# Reviewing a nanobody against a ribonuclease P protein

The starting design is a 126-residue nanobody (VHH) that sets all three CDR loops against the ribonuclease P protein component of candidate division TM6 bacterium RIFCSPHIGHO2_12_FULL_32_22. All structures and outcomes here come from computation, and none from an assay.

Target: MKNRASQFFQFEKREAKEFFRKARSRKKIKGLEILLAPNFLDYGRLLVITPRRAGNAPQRNLIRRRLKHIFFEDKLYEQPFDCVVIVSKDAINLTFQELKEILHEIINNAKKNSQ

Starting binder: QVQLVESGGGLVQPGGSLRLSCAASGSISRIYARGWYRQAPGKQRELVAHIYSNGYLEYADSVKGRFTISRDNAKNTVYLQMNSLKPEDTAVYYCNEETPVRRGGSPYSYDTYDSWGQGTQVTVSS

Co-folded model of the target and the binder:
Amino acid sequence: MKNRASQFFQFEKREAKEFFRKARSRKKIKGLEILLAPNFLDYGRLLVITPRRAGNAPQRNLIRRRLKHIFFEDKLYEQPFDCVVIVSKDAINLTFQELKEILHEIINNAKKNSQ
Amino acid sequence: QVQLVESGGGLVQPGGSLRLSCAASGSISRIYARGWYRQAPGKQRELVAHIYSNGYLEYADSVKGRFTISRDNAKNTVYLQMNSLKPEDTAVYYCNEETPVRRGGSPYSYDTYDSWGQGTQVTVSS
Repeated sequence: MKNRASQFFQFEKREAKEFFRKARSRKKIKGLEILLAPNFLDYGRLLVITPRRAGNAPQRNLIRRRLKHIFFEDKLYEQPFDCVVIVSKDAINLTFQELKEILHEIINNAKKNSQ
Repeated sequence: QVQLVESGGGLVQPGGSLRLSCAASGSISRIYARGWYRQAPGKQRELVAHIYSNGYLEYADSVKGRFTISRDNAKNTVYLQMNSLKPEDTAVYYCNEETPVRRGGSPYSYDTYDSWGQGTQVTVSS
């Protein structure tokens, strides 16, 4: 039985590949590439991709953890999108508040396009 | 197997309106998206509008504000209301359904397959 938090972060590698083909919004901002597609399940999911070139393991783990925290605590899984965030080295030093503002802005802008 | 049957196409003057219907029969499986594509002679098939299972709507930029997609779940039918039609809208319109590929034990995935209707001609004569 899955706990509530873990379900929002479960992507299979194959799902992510097909997600890229289905993405309806793609934005690059401050070293983040953020892709959105209408959610497949009854809730939104987040996948954070941190290539080795984006930073060392502690740096990559920190930004991944912060993005997951924002997604869960701000209830972004209630929005109509699954979200993939690809981190580059230019984003590794973004502050928590900057990450929060960016993620909210991207999701809100995508919602404006639905009607 | 899902069967999609379009109706409502025809000949209309510029500025006119048409309403396309697409009735689905067969499978009860979960649906990711339903909607419409079109193909004009010599051009690639392009998305016109989708309605997703979660209610999210998607339109091609060229039809935003003029076309409205809607659904009647009780009838398994999707509609495309096309207003302010232009000669550039002339095409064969295809009903489309994206259905998830089921894999045992896994969460649902974005891996989908497309089903298509036979198409209905829309002609906007200048």

Numbering is sequential along each chain and follows no antibody scheme. In CDR1, R30 and Y32 hydrogen-bond to the backbone of the target's P38–F40 loop. In CDR2, Y52 and E58 engage target R24, N54 bonds to target N39 and P80, and Y56 lies against target P38, F81 and S114. In CDR3, E98 and T112 hold target K22, P100 and Y108 rest on target F40 and L41, and Y110 and D111 meet the target helix around E18.

Each design is built from and compared with the reference, the best design so far, which is initially this starting binder.

## 1. E98R and S109R

If the binder is given E98R and S109R, it is predicted to bind the target worse. E98 forms a salt bridge with target K22, while S109 only grazes target E15 and F40. The variant cannot be placed reliably. Turning the lysine's partner positive is a plausible cause, though S109R may contribute.

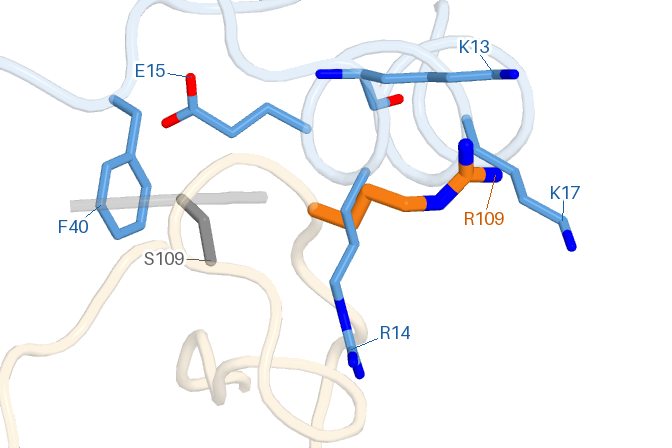
S109R is overlaid on the reference pose near target R14, E15 and F40, with the old side chain gray, the new one orange and target residues blue. Dashes in these pictures mark polar contacts in a single prediction; some don't hold up in repeat predictions, and the text doesn't count them.

## 2. Y32M and Y52L

Applied to this binder, Y32M and Y52L are predicted to be detrimental to binding. Both tyrosines rest on target P38, with Y32 hydrogen-bonding to its backbone and Y52 to target R24. The new contacts are uncertain, but neither methionine nor leucine offers a flat ring or a hydroxyl.

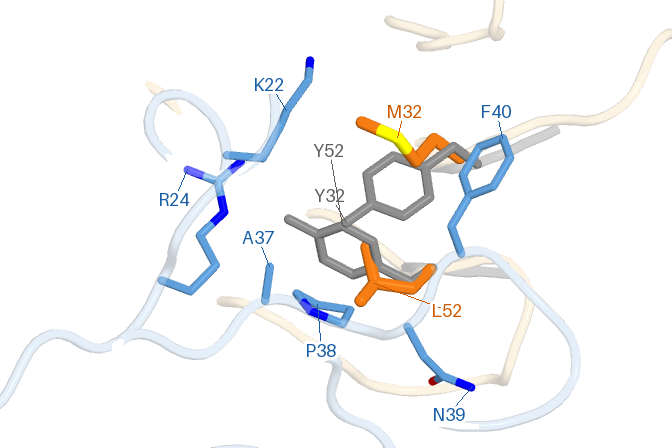
Y32M and Y52L are overlaid on the reference pose beside target R24, P38 and F40.

## 3. L57S and Y108E

With L57S and Y108E, predicted binding weakens. L57 brushes the target's C-terminal residues, and Y108 lies against target L41. No dependable pose emerges. A charged glutamate is probably a poor partner for that leucine, and serine also removes hydrophobic bulk at binder position 57.

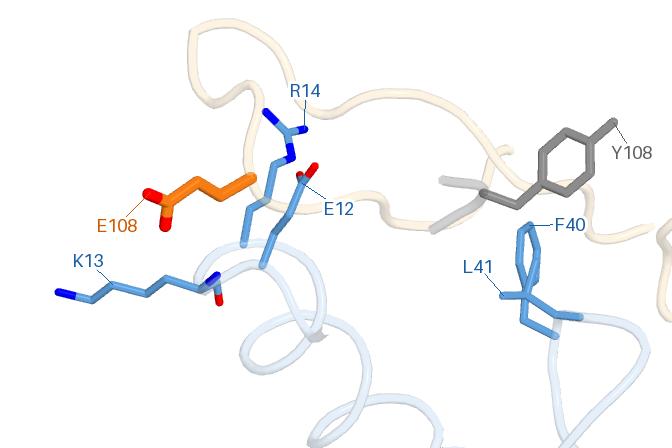
Y108E is shown on the reference pose near target R14, F40 and L41.

## 4. P107Y and Y110I

As far as modelled binding goes, the pair P107Y and Y110I is detrimental. Y110 nestles among target E18, F19, K22 and F40 and hydrogen-bonds to target D82 and the P38 backbone, whereas binder P107 has no steady contact. The variant's placement is unresolved. Isoleucine lacks tyrosine's reach and hydroxyl, and replacing the proline may also disturb CDR3.

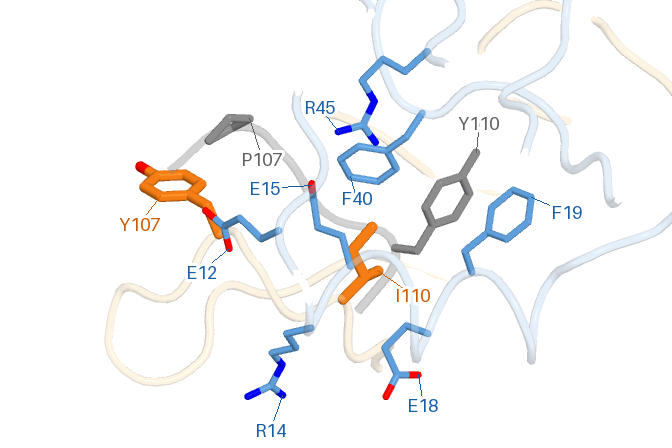
Y110I and P107Y are overlaid on the reference pose near target E15, E18, F19 and F40.

## 5. Y32F and Y52N

Compared with the reference, Y32F and Y52N are predicted to reduce affinity. F32 keeps a ring but lacks the hydroxyl for bonding to the target P38 backbone. N52 stays polar but gives up the ring that covers that proline. Either loss could matter, and there is no trustworthy pose to consult.

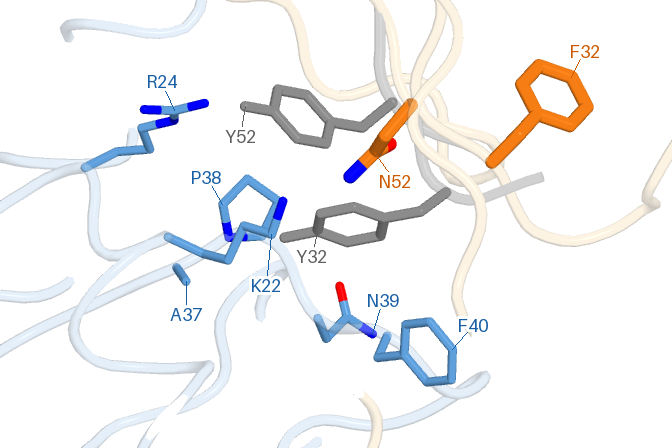
Y32F and Y52N appear on the reference pose with target R24, P38 and F40.

## 6. Y52F and N54A

Given Y52F and N54A, the binder is expected to bind worse. The substitutions remove the groups that hydrogen-bond to target R24, N39 and the P80 backbone. How the variant sits is unclear, but the result suggests that at least part of this polar network helps position CDR2.

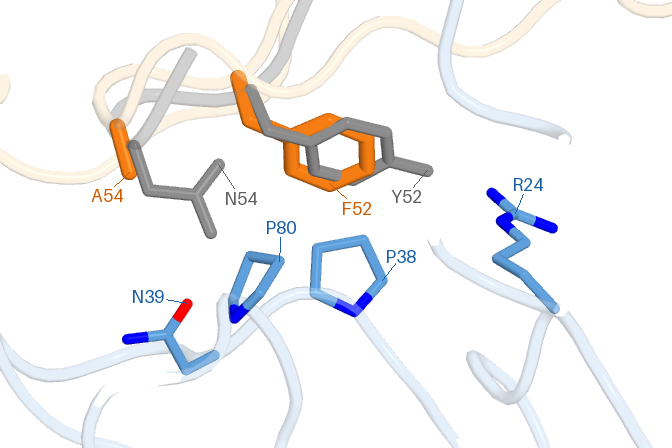
N54A and Y52F are laid onto the reference pose beside target R24, N39 and P80.

## 7. R103L and P107L

Together, R103L and P107L are predicted to be detrimental to binding. Neither original residue touches the target steadily and the variant has no reliable placement, so contacts do not explain the result. Proline restricts the backbone, and P107 may help shape CDR3.

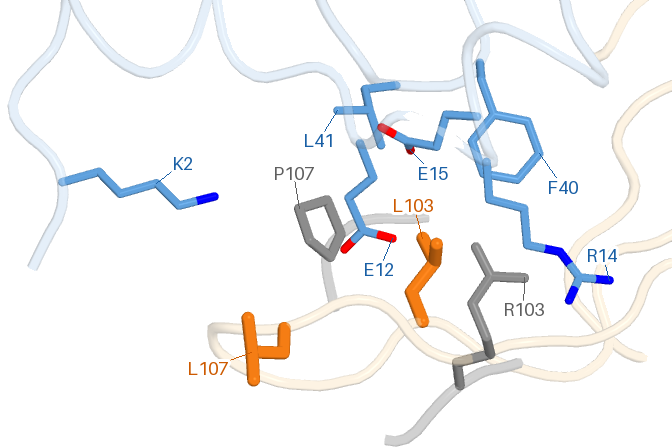
P107L and R103L are shown on the reference pose near target E12, R14 and L41.

## 8. N54D and S109D

With N54D and S109D, computed binding weakens. N54 bonds to the backbone of target P80, whose carbonyl needs a hydrogen-bond donor that aspartate cannot supply. S109D could also bring a negative charge near target E15. Both explanations are inferences, since the new interface is poorly defined.

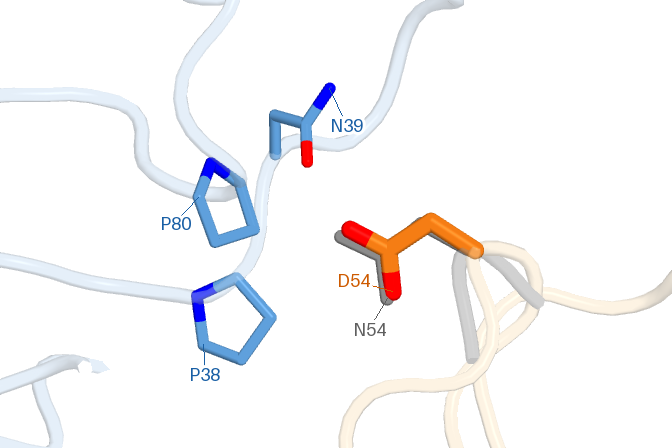
N54D is overlaid on the reference pose next to target P38, N39 and P80.

## 9. Y56S and E98D

For predicted binding, the combination of Y56S and E98D is detrimental. Serine is probably too small and polar to cover target P38 and F81 as Y56 does. Aspartate keeps the charge of E98 but may fall short of target K22. No firm pose settles the question, and the starting binder remains the reference.

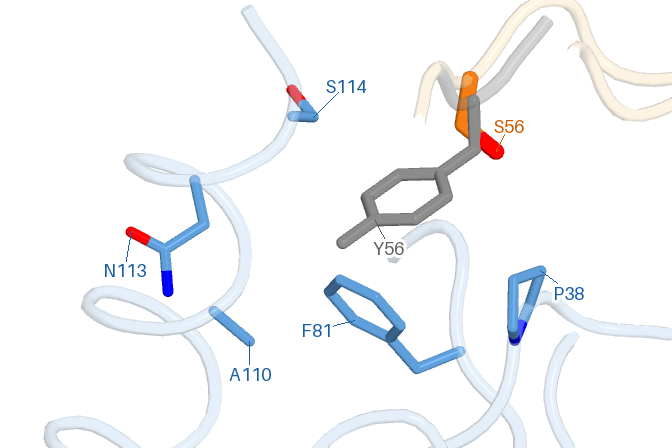
Y56S appears on the reference pose among target P38, F81 and S114.

## 10. Y56L and D111L

Compared with the reference, Y56L and D111L are predicted to enhance affinity. L56 keeps the tyrosine's contacts with target P38, F81 and S114 and adds target P80, suggesting a good fit to this largely nonpolar patch. L111 still lies against target E18, without the aspartate's like charge. Either change or both could account for the gain.

Elsewhere, binder L57 gains a backbone-to-backbone hydrogen bond with target S114, while Y52 loses its bond to target R24 and T112 its packing against target K22. Both substitutions are carried forward in the new reference.

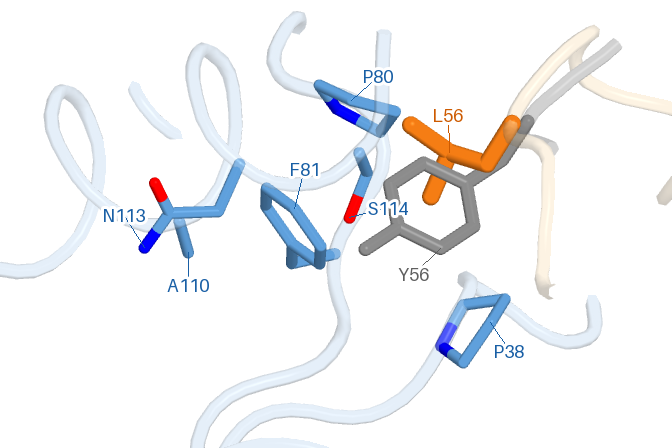
Y56L is shown among target P38, P80, F81 and S114.

## 11. L57D and T112D

If the binder receives L57D and T112D, it is predicted to bind far worse. L57 bonds through its backbone to target R24 and S114, and T112 bonds to target K22 while touching target F40. Acids might seem to suit these basic neighbors, yet the variant finds no convincing pose. Aspartate may disturb the local backbone or be costly to bury beside the phenylalanine.

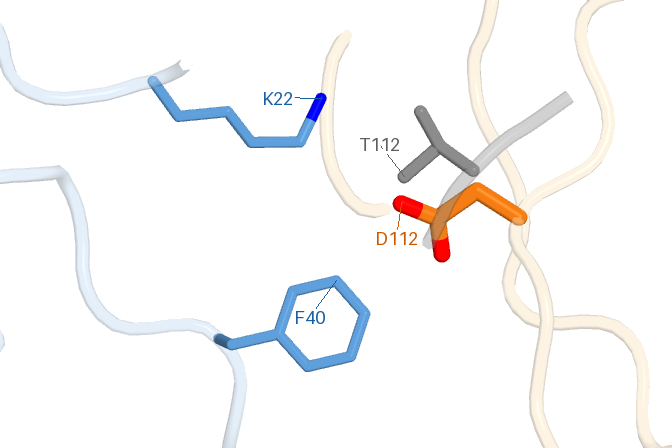
T112D is overlaid on the reference pose beside target K22 and F40.

## 12. L56H and L57T

Applied to the reference, L56H and L57T are predicted to be strongly detrimental. Histidine brings polarity to where L56 meets target P38, P80 and F81. Threonine is smaller and more polar than L57 and may shift the backbone that bonds to target S114. The modelled arrangement is too uncertain to confirm either idea.

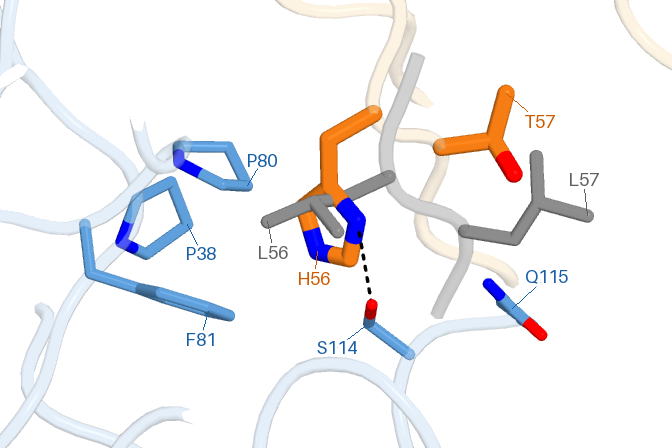
L56H and L57T are shown with target P38, P80, F81 and S114.

## 13. Y32L and L56M

With Y32L and L56M, predicted binding weakens sharply. In this reference, Y32 contacts target K22, P38 and F40 and makes a hydrogen bond to the P38 backbone that a leucine side chain cannot. Methionine keeps binder position 56 hydrophobic, so Y32L is the likelier culprit, but it is not tested alone and the new contacts are unknown.

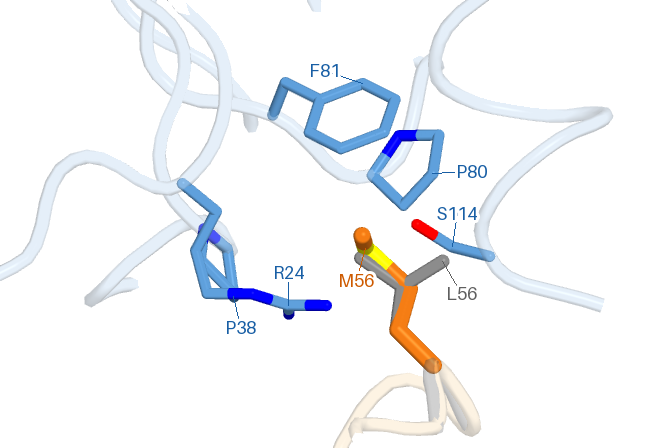
L56M is laid onto the reference pose near target P38, P80 and F81.

## 14. S109N and T112Y

As far as computed binding goes, S109N with T112Y is detrimental. S109 only skims the target, while the compact T112 fits against target K22 and F40. Tyrosine may crowd that space, although the variant cannot be positioned with confidence and S109N may share the blame.

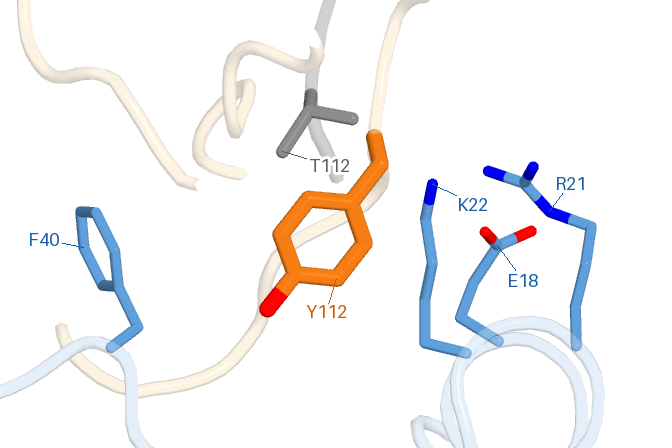
T112Y is shown near target E18, R21, K22 and F40.

## 15. Y32A and S109R

Relative to the reference, Y32A and S109R are predicted to reduce affinity. Alanine removes the ring and hydroxyl that engage the target's P38–F40 loop. Arginine could in principle pair with target E15, but no reliable pose supports this, and any such benefit fails to rescue the pair.

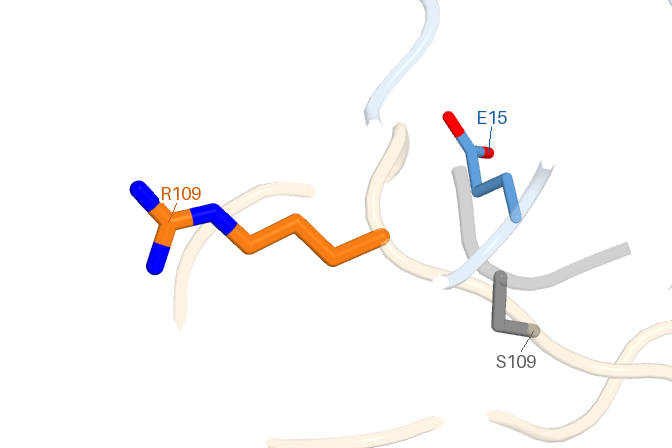
S109R is shown with target E15.

## 16. R30K and Y52R

Given R30K and Y52R, the binder is expected to bind far worse. R30 hydrogen-bonds to the target F40 backbone, which the shorter lysine may not reach. Y52 rests on target R24 and P38, so an arginine there risks charge repulsion. Where the new side chains settle is unresolved.

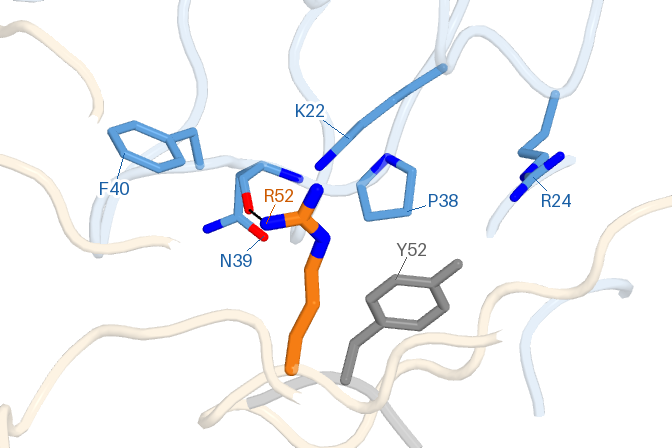
Y52R is shown beside target K22, R24 and P38.

## 17. E58W and R103D

Applied to this binder, E58W and R103D are predicted to be highly beneficial. E58 packs against target R24 and forms a salt bridge with it. W58 gives up the bridge and keeps the packing, plausibly because a broad aromatic ring suits arginine's flat, cationic end. Binder Y52 also regains its hydrogen bond to target R24, and T112 its packing against target K22.

Binder position 103 has no steady contact before or after. The contacts therefore point toward W58, but an indirect effect of D103 cannot be excluded. Both substitutions enter the new reference.

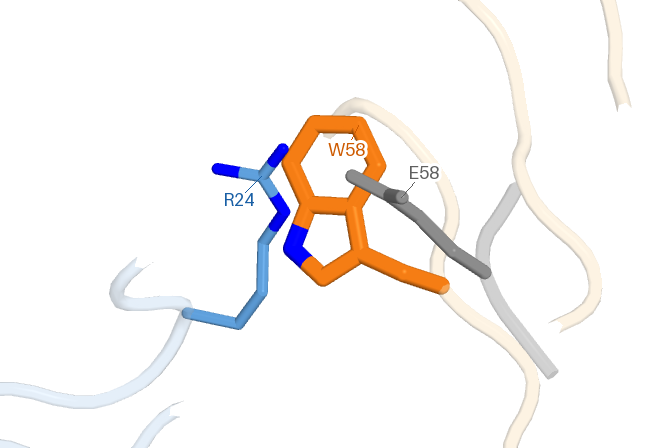
E58W is shown beside target R24.

## 18. L56V and L57Y

With L56V and L57Y, predicted binding holds about steady. The shorter V56 still touches target P80, F81 and S114 but loses target P38. Y57 keeps the backbone bond to target S114 and adds packing against it. The loss and gain may offset each other, and neither substitution is carried forward.

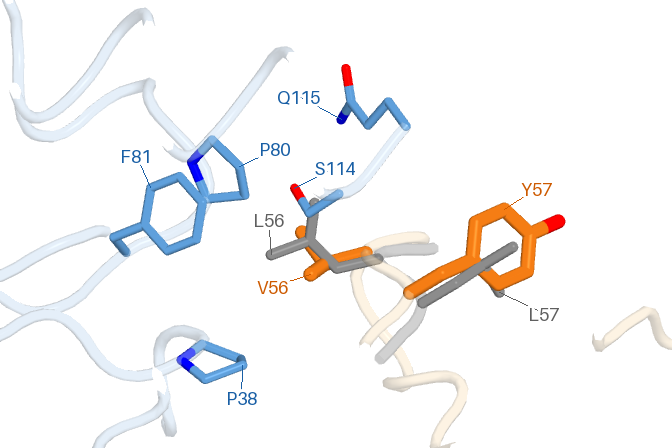
L56V and L57Y are shown with target P38, P80, F81 and S114.

## The resulting binder and what the target favors

Design 17 is the best overall and is predicted to bind far better than the start. It carries Y56L, E58W, R103D and D111L.

Final binder: QVQLVESGGGLVQPGGSLRLSCAASGSISRIYARGWYRQAPGKQRELVAHIYSNGLLWYADSVKGRFTISRDNAKNTVYLQMNSLKPEDTAVYYCNEETPVRDGGSPYSYLTYDSWGQGTQVTVSS

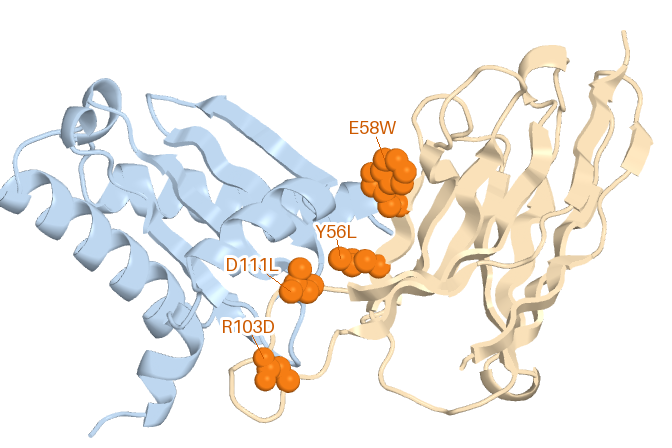
The whole complex shows the target in pale blue and the binder in pale orange, with the side chains changed by Y56L, E58W, R103D and D111L as orange spheres.

Because every design changes two residues, the preferences of single positions remain inferences. The predictions favor aromatic residues around the target's P38–L41 loop, with tyrosines at binder positions 32, 52, 108 and 110. Y110 has the broadest set of contacts, reaching target F11, E18, F19, K22, F40 and D82. Every design that replaces one of these tyrosines fares worse.

They also favor keeping the polar anchors: R30 for the target F40 backbone, N54 for target N39 and P80, and E98 and a compact T112 for target K22. Binder position 56 appears to suit a branched aliphatic side chain against target P80 and F81. Position 57 bonds through its backbone to target S114 and accommodates leucine or, alongside V56, tyrosine. Charged target residues do not always need an opposite charge, since the best model sets W58 on target R24 and L111 on target E18.

The predictions argue against like charges facing target E18, K22 or R24, and against small or strongly polar side chains at binder positions 56 and 57. They also counsel caution at binder P107 and S109, which make little contact but are replaced only in designs predicted to bind worse.